Changing a minibinder against a cupin domain-containing protein

The target is a cupin domain-containing protein from Actinomycetes.

Target sequence: MPGSVLRLSDSQSVEIRACTAEALELCSAWAPSGSPPPRHWHPRQSERFRVTGGELTVELDGARRVLTEGEEIDVPACTVHRMWNAGAVPATAAWTVRPPLRTTEMFRAVDAGLGPLRAVLLLARFRAEYRIGPVPRRRRTR

Starting binder: NRFRFDLSDLRDRRKLDRVLDYFDYLEEARRRRRASGDEEEEEADEDEDFYEEYSELFRALRRYARGGRSEEDADELKRELARIRRAMQSLQ

The predicted pose of the binder on its target:
Amino acid sequence: MPGSVLRLSDSQSVEIRACTAEALELCSAWAPSGSPPPRHWHPRQSERFRVTGGELTVELDGARRVLTEGEEIDVPACTVHRMWNAGAVPATAAWTVRPPLRTTEMFRAVDAGLGPLRAVLLLARFRAEYRIGPVPRRRRTR
Amino acid sequence: NRFRFDLSDLRDRRKLDRVLDYFDYLEEARRRRRASGDEEEEEADEDEDFYEEYSELFRALRRYARGGRSEEDADELKRELARIRRAMQSLQ
Repeated sequence: MPGSVLRLSDSQSVEIRACTAEALELCSAWAPSGSPPPRHWHPRQSERFRVTGGELTVELDGARRVLTEGEEIDVPACTVHRMWNAGAVPATAAWTVRPPLRTTEMFRAVDAGLGPLRAVLLLARFRAEYRIGPVPRRRRTR
Repeated sequence: NRFRFDLSDLRDRRKLDRVLDYFDYLEEARRRRRASGDEEEEEADEDEDFYEEYSELFRALRRYARGGRSEEDADELKRELARIRRAMQSLQ
């Protein structure tokens, strides 16, 4: 995948670096944002972020941390989280998704732009990759 | 902003029908599963979880498709669409 930038939201973008059967590697960027985004989770994927510039605020299972350059965080599957840039300068991170599933396809669809009906169809199509409701009790670890 | 939802998109009857058909499918599958008592594949559990997560949106869209245009109906639909628009702000 050549290094085109995919816009995921008003403040978030990614660039795909590599995709193997085992892992999707990206560079993530967050423009400053005044408010935290909504919480979400991934049913079948784990993630790892390593901050490469700026500061990144992360909320993971309700616990909030601010990460700076060189710091890393793991997000296991079925873990409610959100991350954003509460600072004044751009934040960047190396991001790994394991396994990739259809995440690149989902990001390309989001980058192409969405109306409300297409967004619903996207959320239905990619329900194995991305969820916004509470984690079902049967999926929670003990 | 790239995720400003324009309500005029809801006039695309083909897309609206496709969304409603999908939710009707989920609702029927849920009814069959509960009636039969079958314990399920992981995919079936995901479908039920998805239906529960979006059932309010489905009901609001169904009322809209059936001509419900009261202020109460419009407000409910706007709330559900705003929830979806906000969700699209957080994909990482």

All structures and binding outcomes here come from a model's assessment of each interface, not from measurement.

What does E42Y/Q92W do to the starting binder? Its Glu42 has no lasting target contact, while its terminal Gln92 nestles among the target's Leu8, Trp30, Phe49 and Trp95 and hydrogen-bonds to Gln12, Ser28 and His81.

Prediction: The modelled interaction gets much weaker. Tyr42 only grazes target Arg138, and Trp92 lies against a different patch, including target His42, Phe107 and Tyr130. Losing glutamine's hydrogen bonds is a plausible cause, although neither change is tested alone.

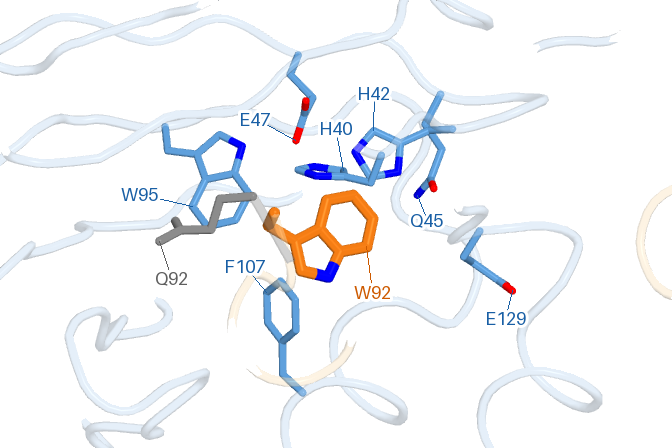
Q92W near target His40, Trp95 and Phe107, with the old side chain gray, the new one orange and target residues blue. Each close-up shows one of several predicted models, with close polar atoms joined by dashes; the text counts only contacts that most of the models share.

How does F5I/L61Y fare? Binder Phe5 rests on the target's Leu114, Gly115, Pro116 and Ala119, and binder Leu61 on its Leu117.

Prediction: This is a large predicted loss. Tyr61 adds target Val120, but Ile5 retains only Pro116, and binder Phe3 and Leu10 lose contacts too. Thinner packing or tyrosine's bulk could be responsible.

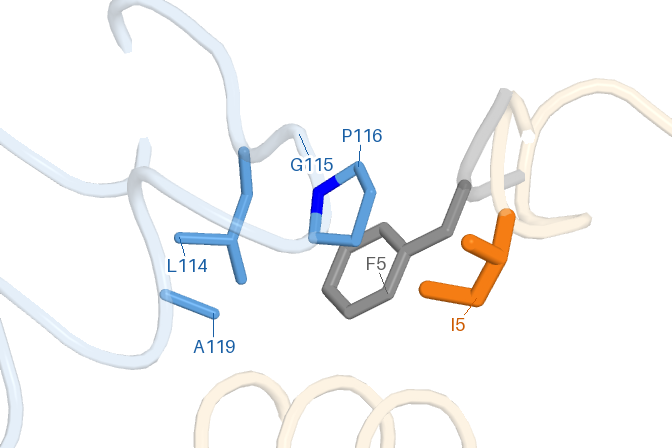
F5I beside target Leu114, Gly115, Pro116 and Ala119.

What about F3H? In the binder's opening loop, Phe3 touches target Leu8, Ser9, Val110 and Leu114.

Prediction: The change is predicted to be beneficial, and this mutant becomes the current lead. His3 finds no stable partner, while binder Tyr22 gains target Leu121 and Arg125. The local contacts do not explain the gain.

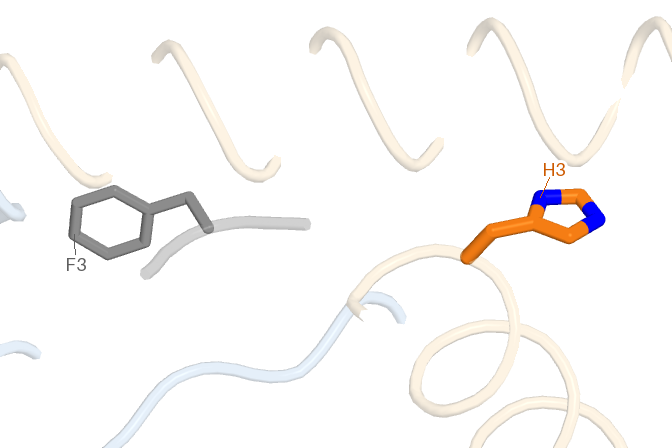
F3H, with the old binder overlaid on the new pose and no target residue near enough to draw.

What happens when L81W is added? Leu81, in the binder's fourth helix, leans on target Pro116.

Prediction: It is predicted to destabilize the complex greatly. Trp81 spreads over target Leu114, Gly115, Pro116 and Ala119, but binder Tyr22 loses its new contacts. The large ring may disturb how the rest of the binder sits.

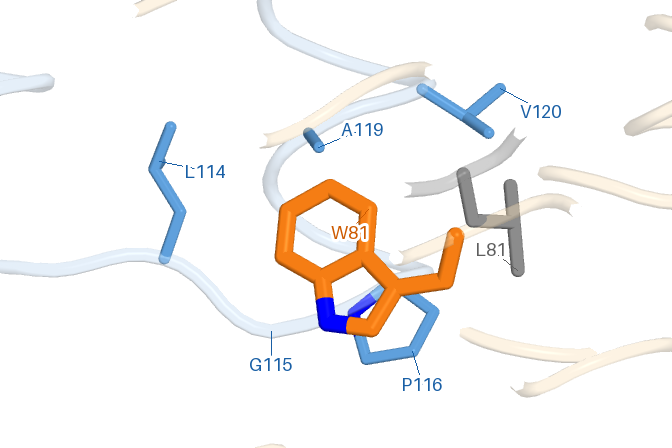
L81W with target Leu114, Gly115, Pro116, Ala119 and Val120.

How does L91N affect the current lead? Leu91, in the binder's tail, sits among target Met106, Phe107, Val110 and Tyr130.

Prediction: A large predicted loss follows. The pose shifts, Asn91 hydrogen-bonds to the backbone of target Pro36, and binder Ile84 loses its hydrophobic packing. A small polar amide probably cannot replace leucine in this greasy pocket.

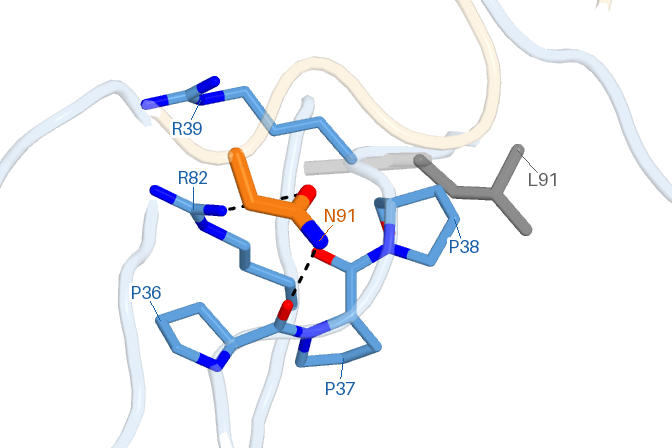
L91N near target Pro36, Pro37 and Pro38, with the old binder overlaid on the new pose.

What comes of L26Y/L61Q? Binder Leu26, in the second helix, contacts target Arg127, while Leu61, in the third, skims target Leu117 and Val120.

Prediction: The pair is predicted to be strongly deleterious. Neither new residue holds a target contact, and binder Asp9 loses target Pro116 and Leu117. Either leucine might help hold the binder's helices in position.

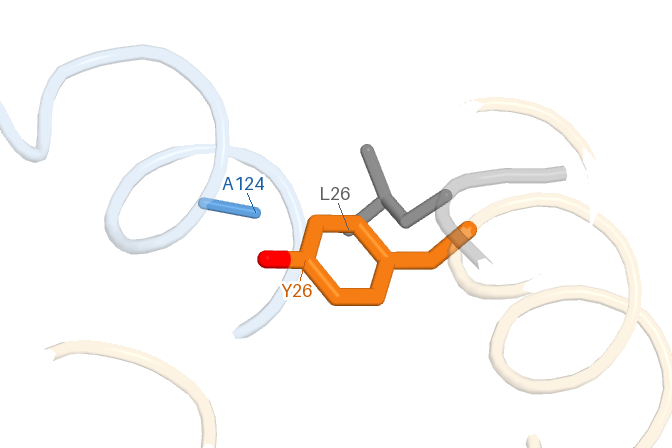
L26Y near target Ala124, with the old binder overlaid on the new pose.

And D49E/L91R? Binder Asp49 touches target Pro136 and forms a salt bridge with Arg139, while binder Leu91 fills the hydrophobic pocket.

Prediction: The modelled interaction gets weaker. Glu49 forms salt bridges with target Arg131, Arg138 and Arg139, but Arg91 leaves the pocket, making only a backbone hydrogen bond to target Gln12. The lost packing likely outweighs the added charge pairing.

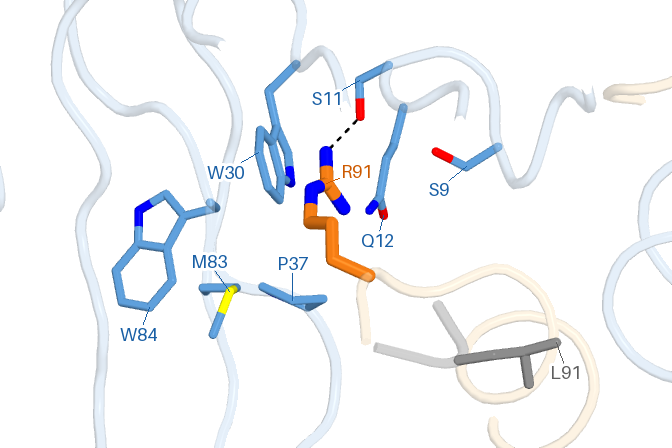
L91R near target Ser9, Gln12 and Trp30, with the old binder overlaid on the new pose.

What is the effect of F50Y/L81M? Binder Phe50 lies against target Leu123, Ala124, Arg127 and Arg131, and binder Leu81 against target Pro116.

Prediction: The mutant shows a predicted loss. Met81 adds target Leu117 and Val120, whereas Tyr50 gives up Leu123 and Arg131. The hydroxyl may fit poorly there, though methionine could also contribute.

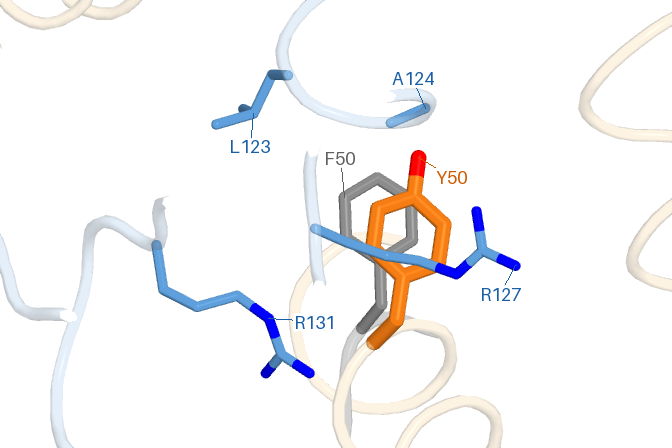
F50Y among target Leu123, Ala124, Arg127 and Arg131.

How does E53N compare with the current lead? Glu53, in the binder's third helix, only brushes target Ile132, Gly133 and Pro134.

Prediction: It is predicted to be deleterious. Asn53 hydrogen-bonds to target Arg131 and the Pro134 backbone, but binder Tyr22 and Glu46 lose packing. A negative charge may suit this arginine-rich region even without close contact.

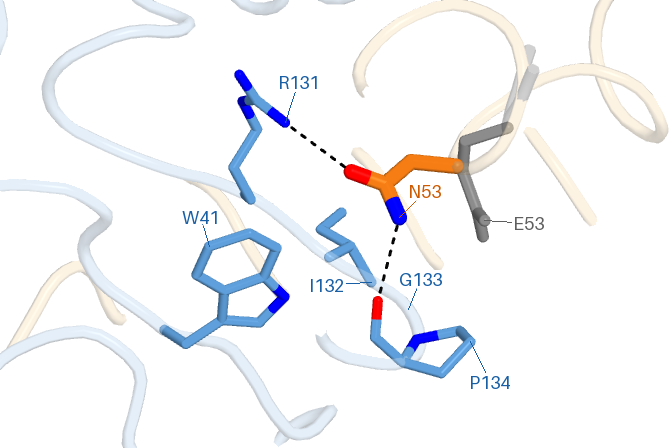
E53N beside target Arg131, Ile132, Gly133 and Pro134.

What does F50L/E53S do? It replaces the binder's ring against target Leu123, Ala124, Arg127 and Arg131, along with its acid near target Ile132.

Prediction: These changes are predicted to destabilize the complex. Leu50 keeps only the arginines, and Ser53 scarcely reaches Ile132. Reduced packing, the missing charge or both could account for it.

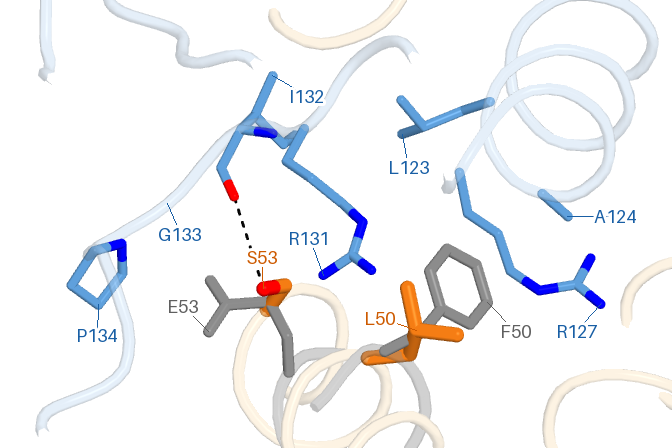
F50L/E53S with target Leu123, Ala124, Arg127, Arg131 and Ile132.

What follows from D49H/M88S? Binder Asp49 meets target Pro136 and Arg139, while Met88, in the fourth helix, tucks against target Ala119, Leu122, Leu123 and Tyr130.

Prediction: The predicted loss is large. The binder cannot be placed reliably, so its new contacts are unknown. Removing a salt bridge and a hydrophobic anchor together may leave too little to fix its position.

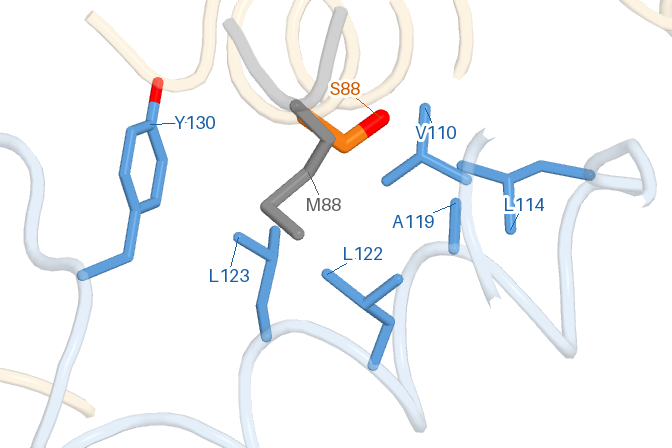
M88S with target Ala119, Leu122, Leu123 and Tyr130.

How about L61M/Q89L? Binder Leu61 lightly touches target Leu117 and Val120, and binder Gln89 is similarly loose against target Leu8, Ser9, Gln12 and Leu114.

Prediction: The pair is predicted to be neutral and is not kept. Met61 stays at the margin, and Leu89 settles on target Leu114. Both positions seem peripheral to the interface.

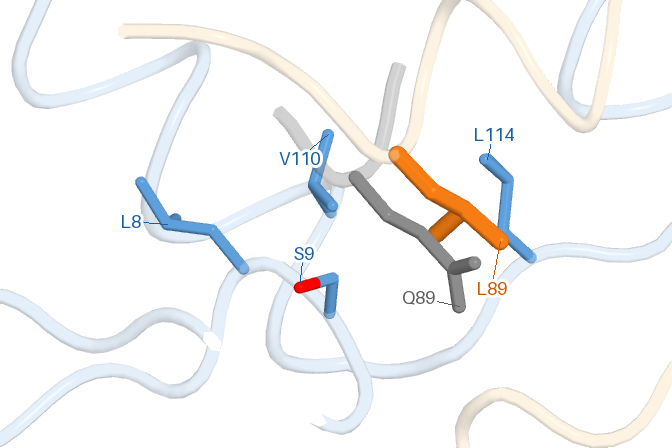
Q89L near target Leu8, Ser9, Val110 and Leu114.

What happens with R85H/S90N? Binder Arg85 hydrogen-bonds to the backbone of target Leu114 and lies along Gly115, Pro116 and Ala119. Binder Ser90 touches target Pro37.

Prediction: The modelled interaction gets stronger, and both changes join F3H in the current lead. His85 preserves the backbone bond, and Asn90 adds a hydrogen bond to target Gln12. Binder Asn1 and Arg2 also gain bonds to target Asp10 and Asp111, respectively. These polar links may explain the gain, but neither change can be credited alone.

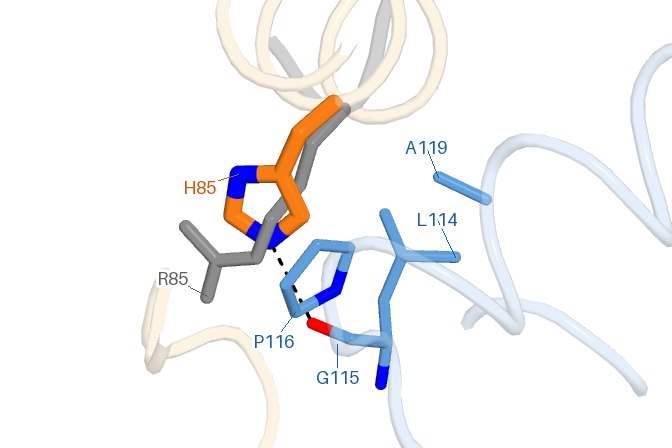
R85H against target Leu114, Gly115, Pro116 and Ala119.

What does Q89L do by itself in this new lead? Binder Gln89 now rests on target Ser9.

Prediction: The modelled interaction stays about the same, so glutamine remains. Leu89 adds target Leu114 as binder Met88 loses it, which may be an even trade.

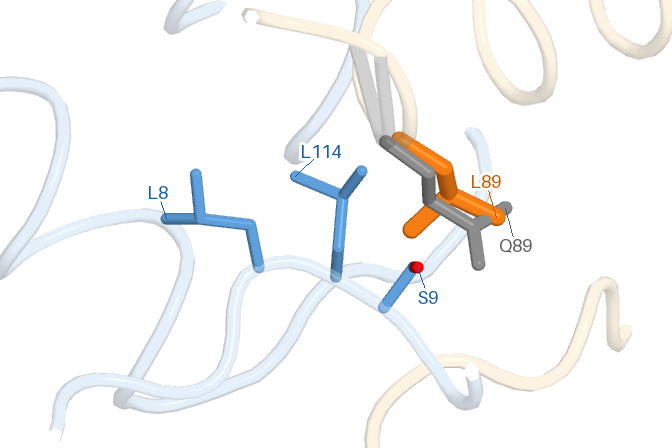
Q89L beside target Leu8, Ser9 and Leu114.

How does L57E fare? Leu57, in the binder's third helix, presses on target Val120.

Prediction: It is predicted to destabilize the complex severely. Glu57 has no persistent target contact, and binder Arg18 loses target Leu121. Burying a carboxylate against this nonpolar helix face is probably too costly.

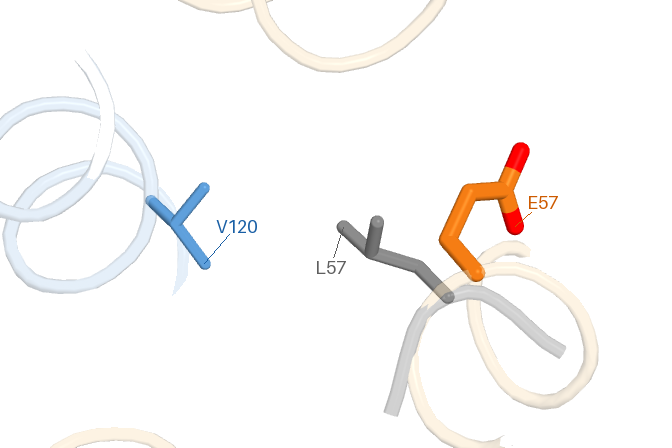
L57E next to target Val120.

And D9E? Asp9, in the binder's first helix, contacts target Pro116.

Prediction: There is no clear predicted gain or loss, and the current lead stands. Glu9 also reaches target Gly115 and Leu117, hydrogen-bonding to the latter's backbone. Restraining a more flexible side chain may offset those contacts.

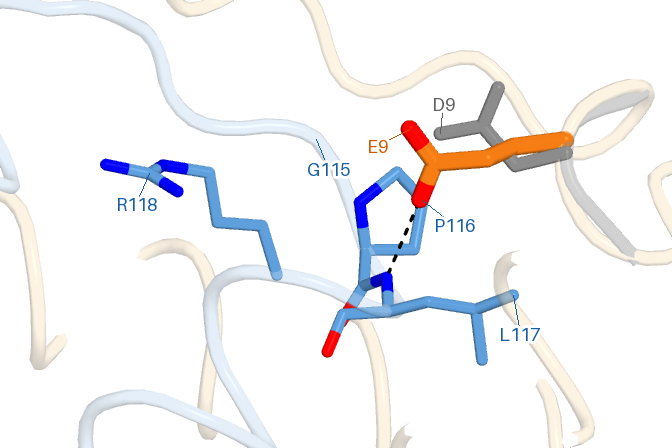
D9E with target Gly115, Pro116, Leu117 and Arg118.

What is the effect of L91M? Binder Leu91 is surrounded by target Leu8, Met106, Phe107, Val110 and Tyr130.

Prediction: The change is predicted to be neutral and is not carried forward. Met91 keeps all those partners except Leu8 and adds a backbone hydrogen bond to target His40. Unlike asparagine or arginine, methionine apparently supplies the nonpolar bulk this pocket needs.

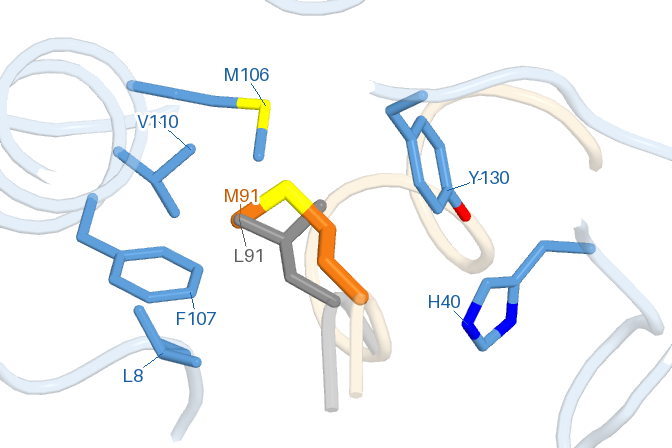
L91M among target Leu8, His40, Met106, Phe107, Val110 and Tyr130.

The best design overall is F3H/R85H/S90N, a large predicted gain over the start with a confidently modelled interface. Here binder His3 does engage the target, hydrogen-bonding to the backbones of Arg7 and Val110.

Final binder: NRHRFDLSDLRDRRKLDRVLDYFDYLEEARRRRRASGDEEEEEADEDEDFYEEYSELFRALRRYARGGRSEEDADELKRELARIHRAMQNLQ

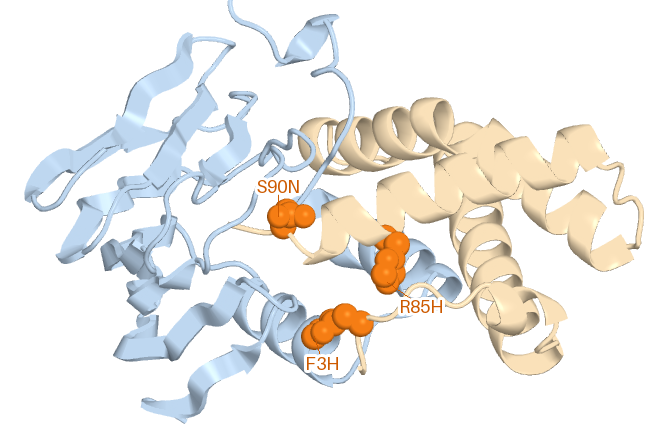
The final complex, with the target pale blue, the binder pale orange and the changed side chains as orange spheres.

For this target, the predictions favor a binder tail with leucine or methionine at 91 and probably a hydrogen-bonding glutamine at 92. Along the target helix from Pro116 to Ala124, they favor hydrophobic binder residues: Leu57, a modestly sized Leu81 and, judging from paired changes, Phe5, Phe50 and Met88. Acids at binder position 53, and perhaps 49, suit the target's nearby arginines. Histidine at binder position 3 is preferred, as is His85 together with Asn90.

The predictions argue against a strongly polar or charged side chain at binder position 91, an acid at 57 and tryptophan at 81. Extra contacts at binder positions 9 and 89 bring no clear predicted benefit, so a new contact is best weighed against what the rest of the interface gives up.